Mutating a nanobody against an AA1-like domain-containing protein

The target was an AA1-like domain-containing protein from Pleosporineae: MKFLAAATLFGFAAAAVETVTISNFGYVGVNGYPQISFQLSVDGVSCAADHFTADSLGNKCDNPEWTFDIFEAQGRKIRLHHTVDGVTHTGDFLIRLNGPIPTVLDQIGTSTADLDKITS

The starting binder was a nanobody, numbered here sequentially along its chain: DVQLVESGGGLVQPGGSLRLSCAASGFTFGILVMGWFRQAPGKEREFIGAIILGGGTTYYAVSEKGRFTISRDNSKNTLYLQMNSLRPEDTAVYYCAALVNYLTESGIPIFKRYWGQGTLVTVSS

Modelled complex:
Amino acid sequence: MKFLAAATLFGFAAAAVETVTISNFGYVGVNGYPQISFQLSVDGVSCAADHFTADSLGNKCDNPEWTFDIFEAQGRKIRLHHTVDGVTHTGDFLIRLNGPIPTVLDQIGTSTADLDKITS
Amino acid sequence: DVQLVESGGGLVQPGGSLRLSCAASGFTFGILVMGWFRQAPGKEREFIGAIILGGGTTYYAVSEKGRFTISRDNSKNTLYLQMNSLRPEDTAVYYCAALVNYLTESGIPIFKRYWGQGTLVTVSS
Repeated sequence: MKFLAAATLFGFAAAAVETVTISNFGYVGVNGYPQISFQLSVDGVSCAADHFTADSLGNKCDNPEWTFDIFEAQGRKIRLHHTVDGVTHTGDFLIRLNGPIPTVLDQIGTSTADLDKITS
Repeated sequence: DVQLVESGGGLVQPGGSLRLSCAASGFTFGILVMGWFRQAPGKEREFIGAIILGGGTTYYAVSEKGRFTISRDNSKNTLYLQMNSLRPEDTAVYYCAALVNYLTESGIPIFKRYWGQGTLVTVSS
């Protein structure tokens, strides 16, 4: 018990876990290739990709600290990366989409997750 | 600024026809999709149909049963809805919608959806 309190005091309590919401996610396939765009709850960051397939890695946002990976067609599974001072935190997001047509889909609600994994 | 302006609504008798127009202006990039929706009093907004501007492909909600036709005049960026064999249950505010490309200041291609103000169609004796 005493060493658990010391581990908690050591540094993990000082580093708050970043929570991010993905909003305004849209999918468009009307030109015969996929396009997605969405916004992050942080600093007005916008992200987009086009001409991707499943397992598209390292897609850029309009802030170079942010990148994302796409794991399904239409972008329904997103892994978000935030890199600050060489340390990368990641989190996974499921995006719920609905049409009215198969090639134009909009996000239902929003998607929120913690960036609780460190990959550097 | 992007604007969509519907026109052509009004009072029509059952069995009649009406043609709605939607004029699009103020966009900096091309329009990807245009479509029609309607909302009857006390109901949720209902999809009618859409046209893909790149290829001209049209989609219609099953409930229309071939009474409605979507077309456009590309030279004027105008979308039309031809409605035939109108029924009292077609009474609604009719909305035009467009999906428009937009390039952020950082060069990221995003898209936005825009709505018109609506035009009222009343089908009544």

The site spanned several target strands and nearby loops. The nanobody's CDR3 lay across the strands, reaching target V28, S37, A48 and D106, among others. CDR1 and CDR2 met target V30, while the binder's F47 and Y59 rested against the target loop carrying I101. All structures and binding effects here, however plausible, were computed rather than measured. Each trial began from the best design so far, called the parent.

Trial 1 made F111→L in CDR3, where the phenylalanine had packed against target G26, Y27, V28, Q35 and I36. The variant was predicted to bind better and became the parent. Leucine kept those contacts and added a backbone hydrogen bond to target S37. The smaller side chain may have let the backbone settle closer.

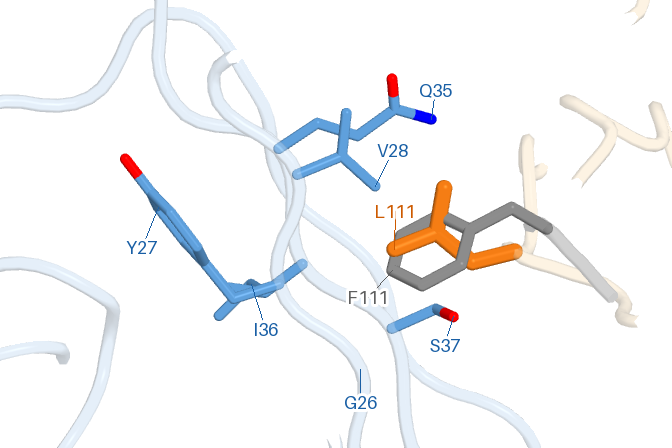
F111→L, with the old side chain gray, the new one orange and target residues, including V28 and S37, blue. Throughout, dashed lines are the polar contacts of just the one model drawn; the text follows the consensus of the predictions, so the two can differ.

Trial 2 combined I52→V and G54→S in CDR2 with L103→K and P109→R in CDR3. I52 had touched target V30, P109 had grazed target Q35, S37 and A48, and the others had no lasting contact. The variant scored level with the parent and was set aside. Valine still met V30, arginine only grazed proline's neighbors, serine brushed target N31 and lysine found no partner, suggesting mostly peripheral changes.

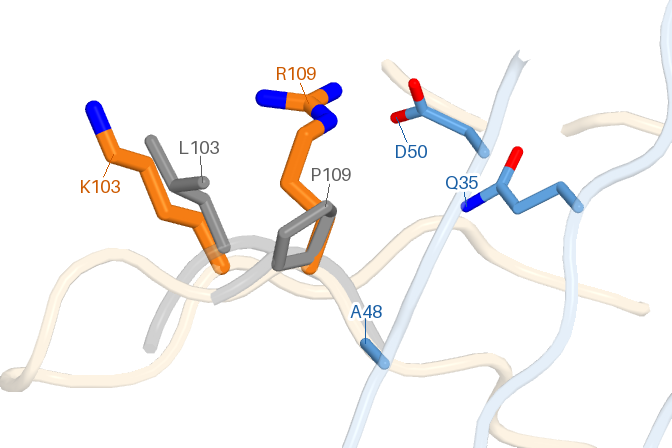
P109→R and L103→K, with target Q35, A48 and D50.

Trial 3 paired L99→V with I110→R in CDR3. L99 had rested on target V28 and V104, and I110 on target S37. Predicted binding was weaker, so the parent stayed. Arginine reached target Q39 and hydrogen-bonded to target S46, but the shorter valine scarcely reached V28 and V104. Poorer hydrophobic packing may have outweighed the new bond.

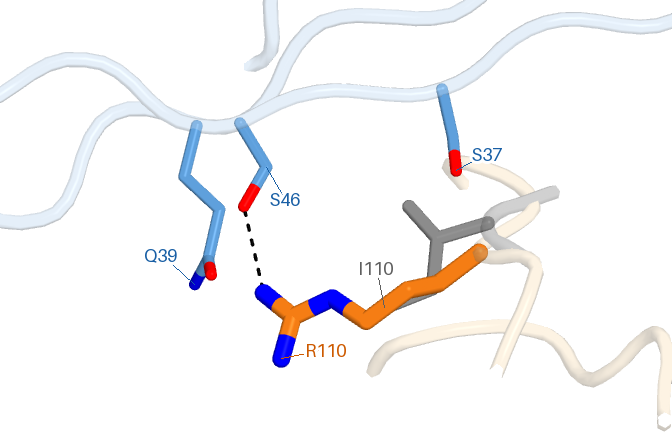
I110→R, with target S37, Q39 and S46.

Trial 4 introduced L32→S in CDR1, along with I52→V, I108→N and R113→Y. L32 had touched target V28, and I52 target V30. In CDR3, I108 had covered target A48, C61 and D62, and R113 had formed a salt bridge with target D106. By the model, this variant was far less likely to bind. It could not be placed reliably, so losing nonpolar surface and the charge pair was only a possible explanation.

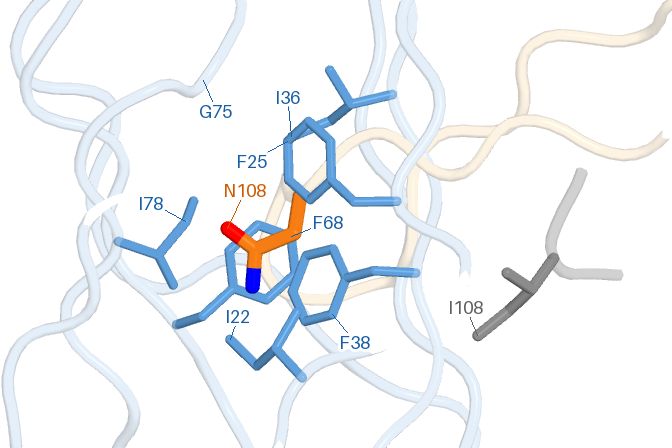
I108→N laid onto the parent's pose, with target residues including F25, I36 and F38.

Trial 5 made L32→W, Y59→I, S106→A and I108→D. L32 had contacted target V28, and CDR2's Y59 target I101. S106 had skimmed target D62, beside I108 on target A48, C61 and D62. The variant scored far below the parent, and no dependable pose emerged. Aspartate near the acidic D62 might have been repelled, or tryptophan might have been too bulky.

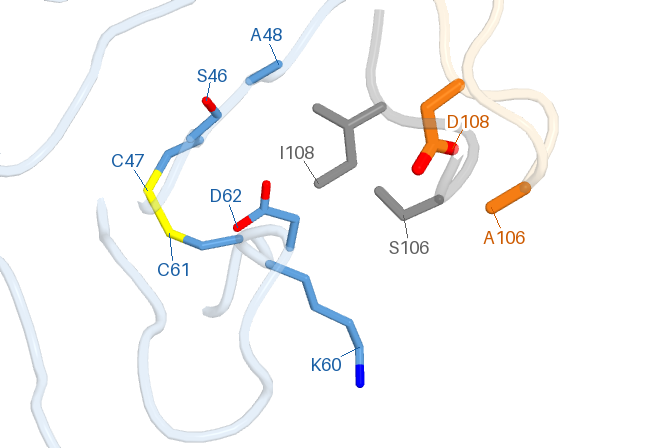
I108→D and S106→A laid onto the parent's pose, with target A48, C61 and D62.

Trial 6 paired L99→K with I110→L, changing the residues that lay on target V28 and V104 and on target S37, respectively. Predicted to bind more tightly, this design became the parent. Lysine kept both valine contacts and formed a salt bridge with target D106, while L110 touched the target only lightly. Lysine's long hydrocarbon stem and charged tip plausibly suited a greasy patch beside an acid, though neither mutation was tested alone.

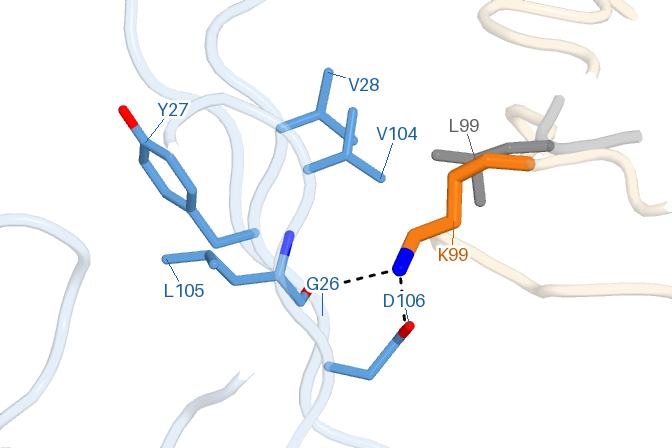
L99→K, with target V28, V104 and D106.

Trial 7 combined I52→V and I108→L. I52 had sat on target V30, and I108, in this parent, on target S46 and D62. The pair was expected to leave affinity about unchanged and was not kept. Valine held V30, and leucine extended its packing to target C47 and A48, to no evident benefit.

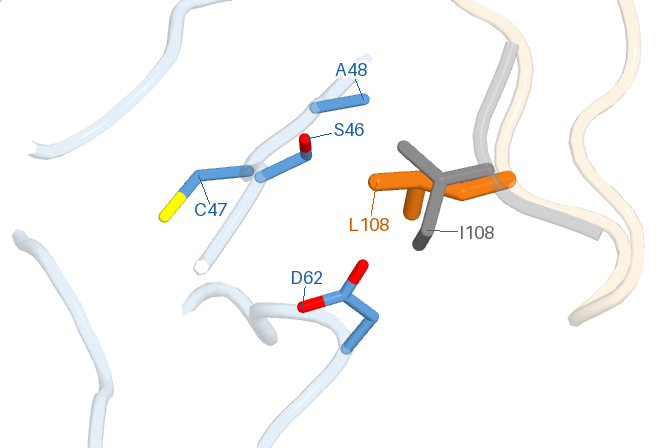
I108→L, with target S46, C47, A48 and D62.

Trial 8 made I108→L alone, replacing the same contact with target S46 and D62. It scored about even with the parent, which stayed. Leucine again added target C47 and A48, while the binder's K99 lost target V104. Either isomer seemed to serve this surface.

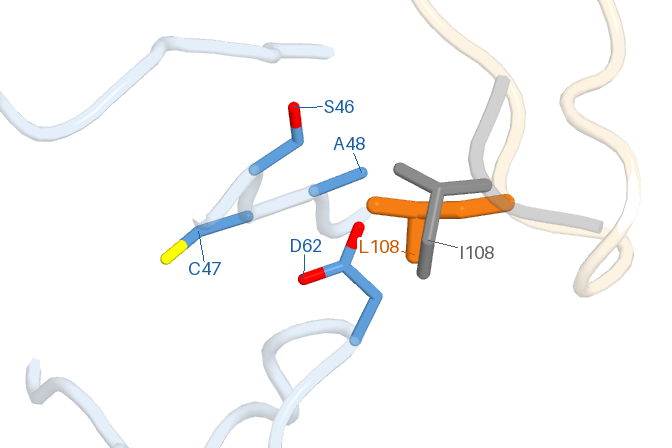
I108→L as a single mutation, with target S46, C47, A48 and D62.

Trial 9 joined Y59→L to L111→D. Y59 had leaned on target I101, and L111 had occupied the patch around target Y27, V28 and I36. The variant was predicted to bind far worse, and its placement was uncertain. The cost of burying a charge at position 111 was a likely contributor.

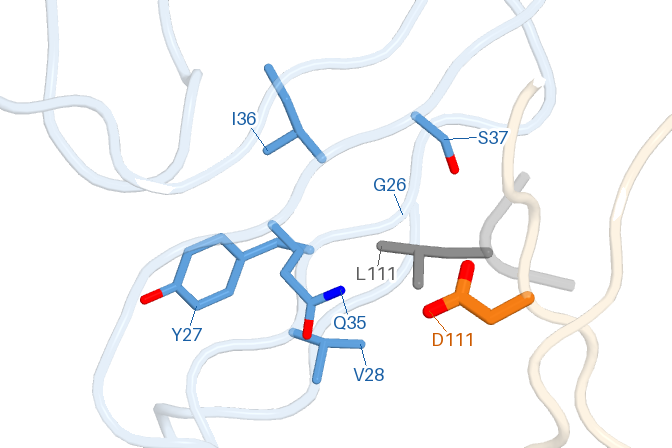
L111→D, with target Y27, V28, I36 and S37.

Trial 10 changed the same two contacts, at target I101 and around target Y27, with Y59→D and L111→H. The pair was expected to reduce affinity sharply. Yet aspartate still touched I101, and histidine kept leucine's contacts and added a hydrogen bond to the backbone of target G26. Although the binder's V33 lost target V30, contacts explained little. Stripping water from either polar side chain may have cost more than it returned.

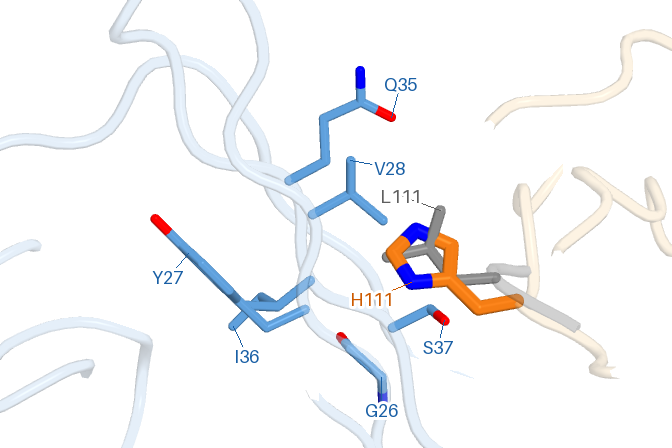
L111→H, with target G26, Y27, V28 and S37.

Trial 11 made I52→A, trimming the CDR2 side chain that lay against target V30. Predicted binding hardly moved, and the parent stayed. Alanine still reached V30, and the binder's G54 gained a backbone hydrogen bond to target N31. Bulk at position 52 appeared dispensable.

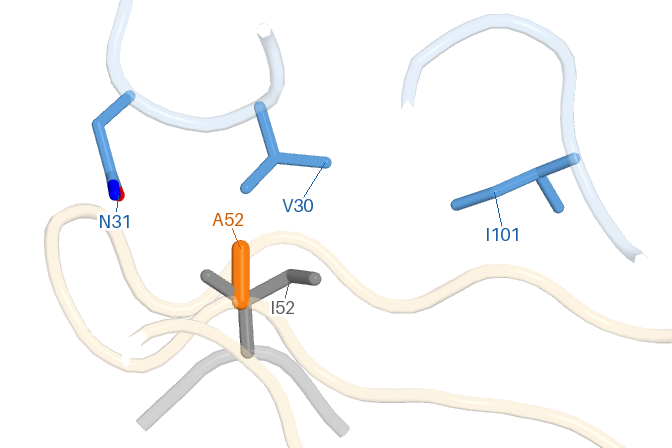
I52→A, with target V30, N31 and I101.

Trial 12 brought together L53→W, G54→S, I108→L and P109→S. The two CDR2 residues had lacked stable contacts, I108 had touched target S46 and D62, and P109 target A48. The variant scored above the parent and replaced it. W53 stayed clear of the target, both serines made only glancing contact, and L108 added target C47 and A48. The binder's L110 also settled onto target S37 and S46. Since I108→L alone had been neutral, the gain probably involved the other mutations, perhaps through loop shape.

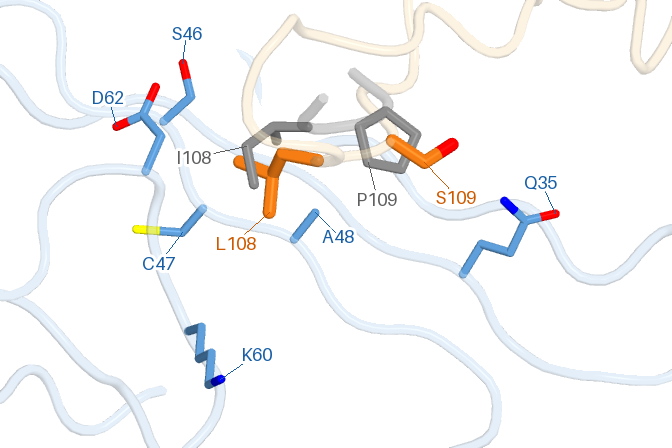
I108→L and P109→S, with target Q35, S46, C47, A48 and D62.

Trial 13 made Y59→I, replacing the ring that rested on target I101. By the model, the variant was about as likely to bind, and tyrosine was retained. Isoleucine made the same contact, suggesting that nonpolar surface sufficed without a ring.

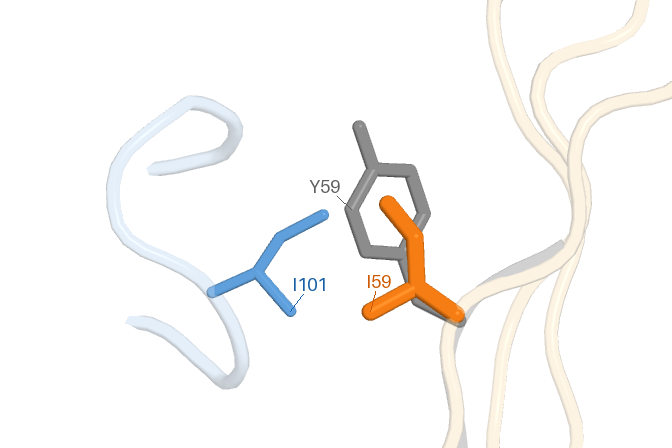
Y59→I, with target I101.

Trial 14 paired I52→A with N101→S in CDR3. I52 had touched target V30, and N101 had hydrogen-bonded to target Q35. The variant was predicted to bind about equally well and was not carried forward. Both interactions survived, so the smaller side chains apparently did the same jobs.

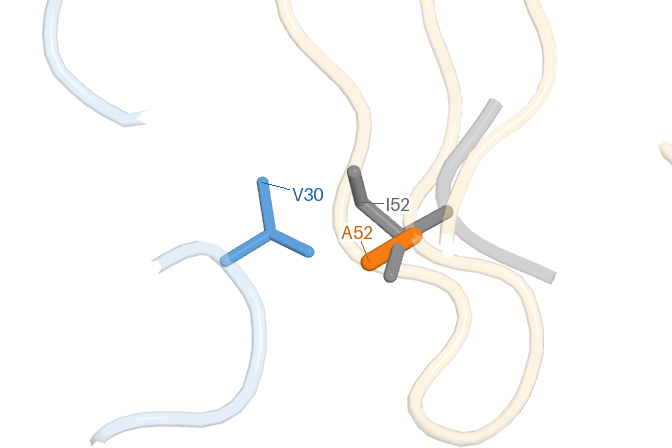
I52→A, with target V30.

Trial 15 made L32→F, Y59→F, K99→G and L108→P. L32 had met target V28, Y59 target I101, and L108 target S46 through A48 and D62. K99 had touched V28, hydrogen-bonded to the backbone of target L105 and paired with target D106. Predicted binding was much weaker, with no trustworthy pose. Glycine removed the lysine side chain, and both it and proline could have distorted CDR3, but no single cause was isolated.

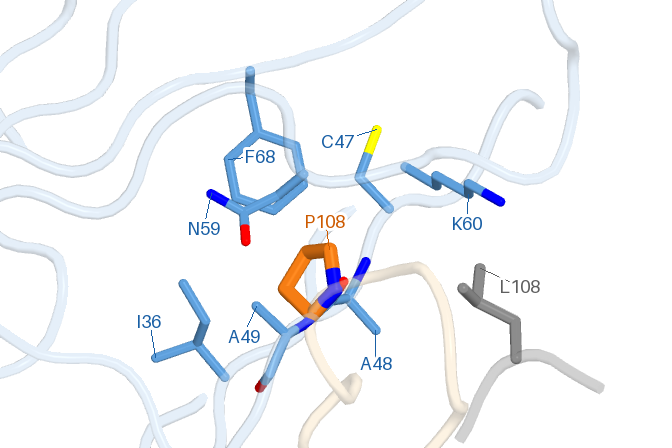
L108→P laid onto the parent's pose, with target residues including C47, A48 and K60.

The best design came from trial 12 and was predicted to bind far better than the start. It carried L53→W, G54→S, L99→K, I108→L, P109→S, I110→L and F111→L: DVQLVESGGGLVQPGGSLRLSCAASGFTFGILVMGWFRQAPGKEREFIGAIIWSGGTTYYAVSEKGRFTISRDNSKNTLYLQMNSLRPEDTAVYYCAAKVNYLTESGLSLLKRYWGQGTLVTVSS

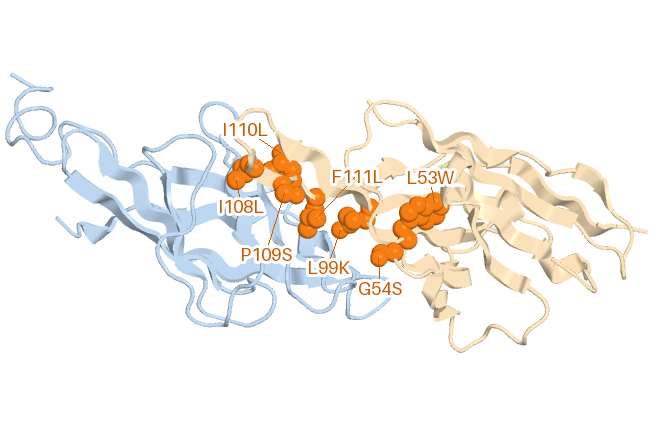
The final complex, with the target pale blue, the binder pale orange and side chains that differ from the start as orange spheres.

Against this target, the predictions favored a CDR3 that laid aliphatic side chains across the strands. The clearest case was leucine at binder position 111, against target G26 to V28, Q35 and I36, with a backbone hydrogen bond to S37. Leucine or isoleucine served at binder positions 108 and 110. The favored design also met target D106 with two positive residues, K99 and R113, and covered target P100 and I101 with the nonpolar surfaces of F37, F47 and Y59. Binder position 59 accepted isoleucine, 52 accepted smaller nonpolar residues, and 101 kept its hydrogen bond as serine.

The predictions disfavored combinations that put polar or charged residues at binder positions 108 or 111, shortened residue 99, or placed proline at 108. Each came with other mutations, so these were patterns to avoid rather than individually established penalties.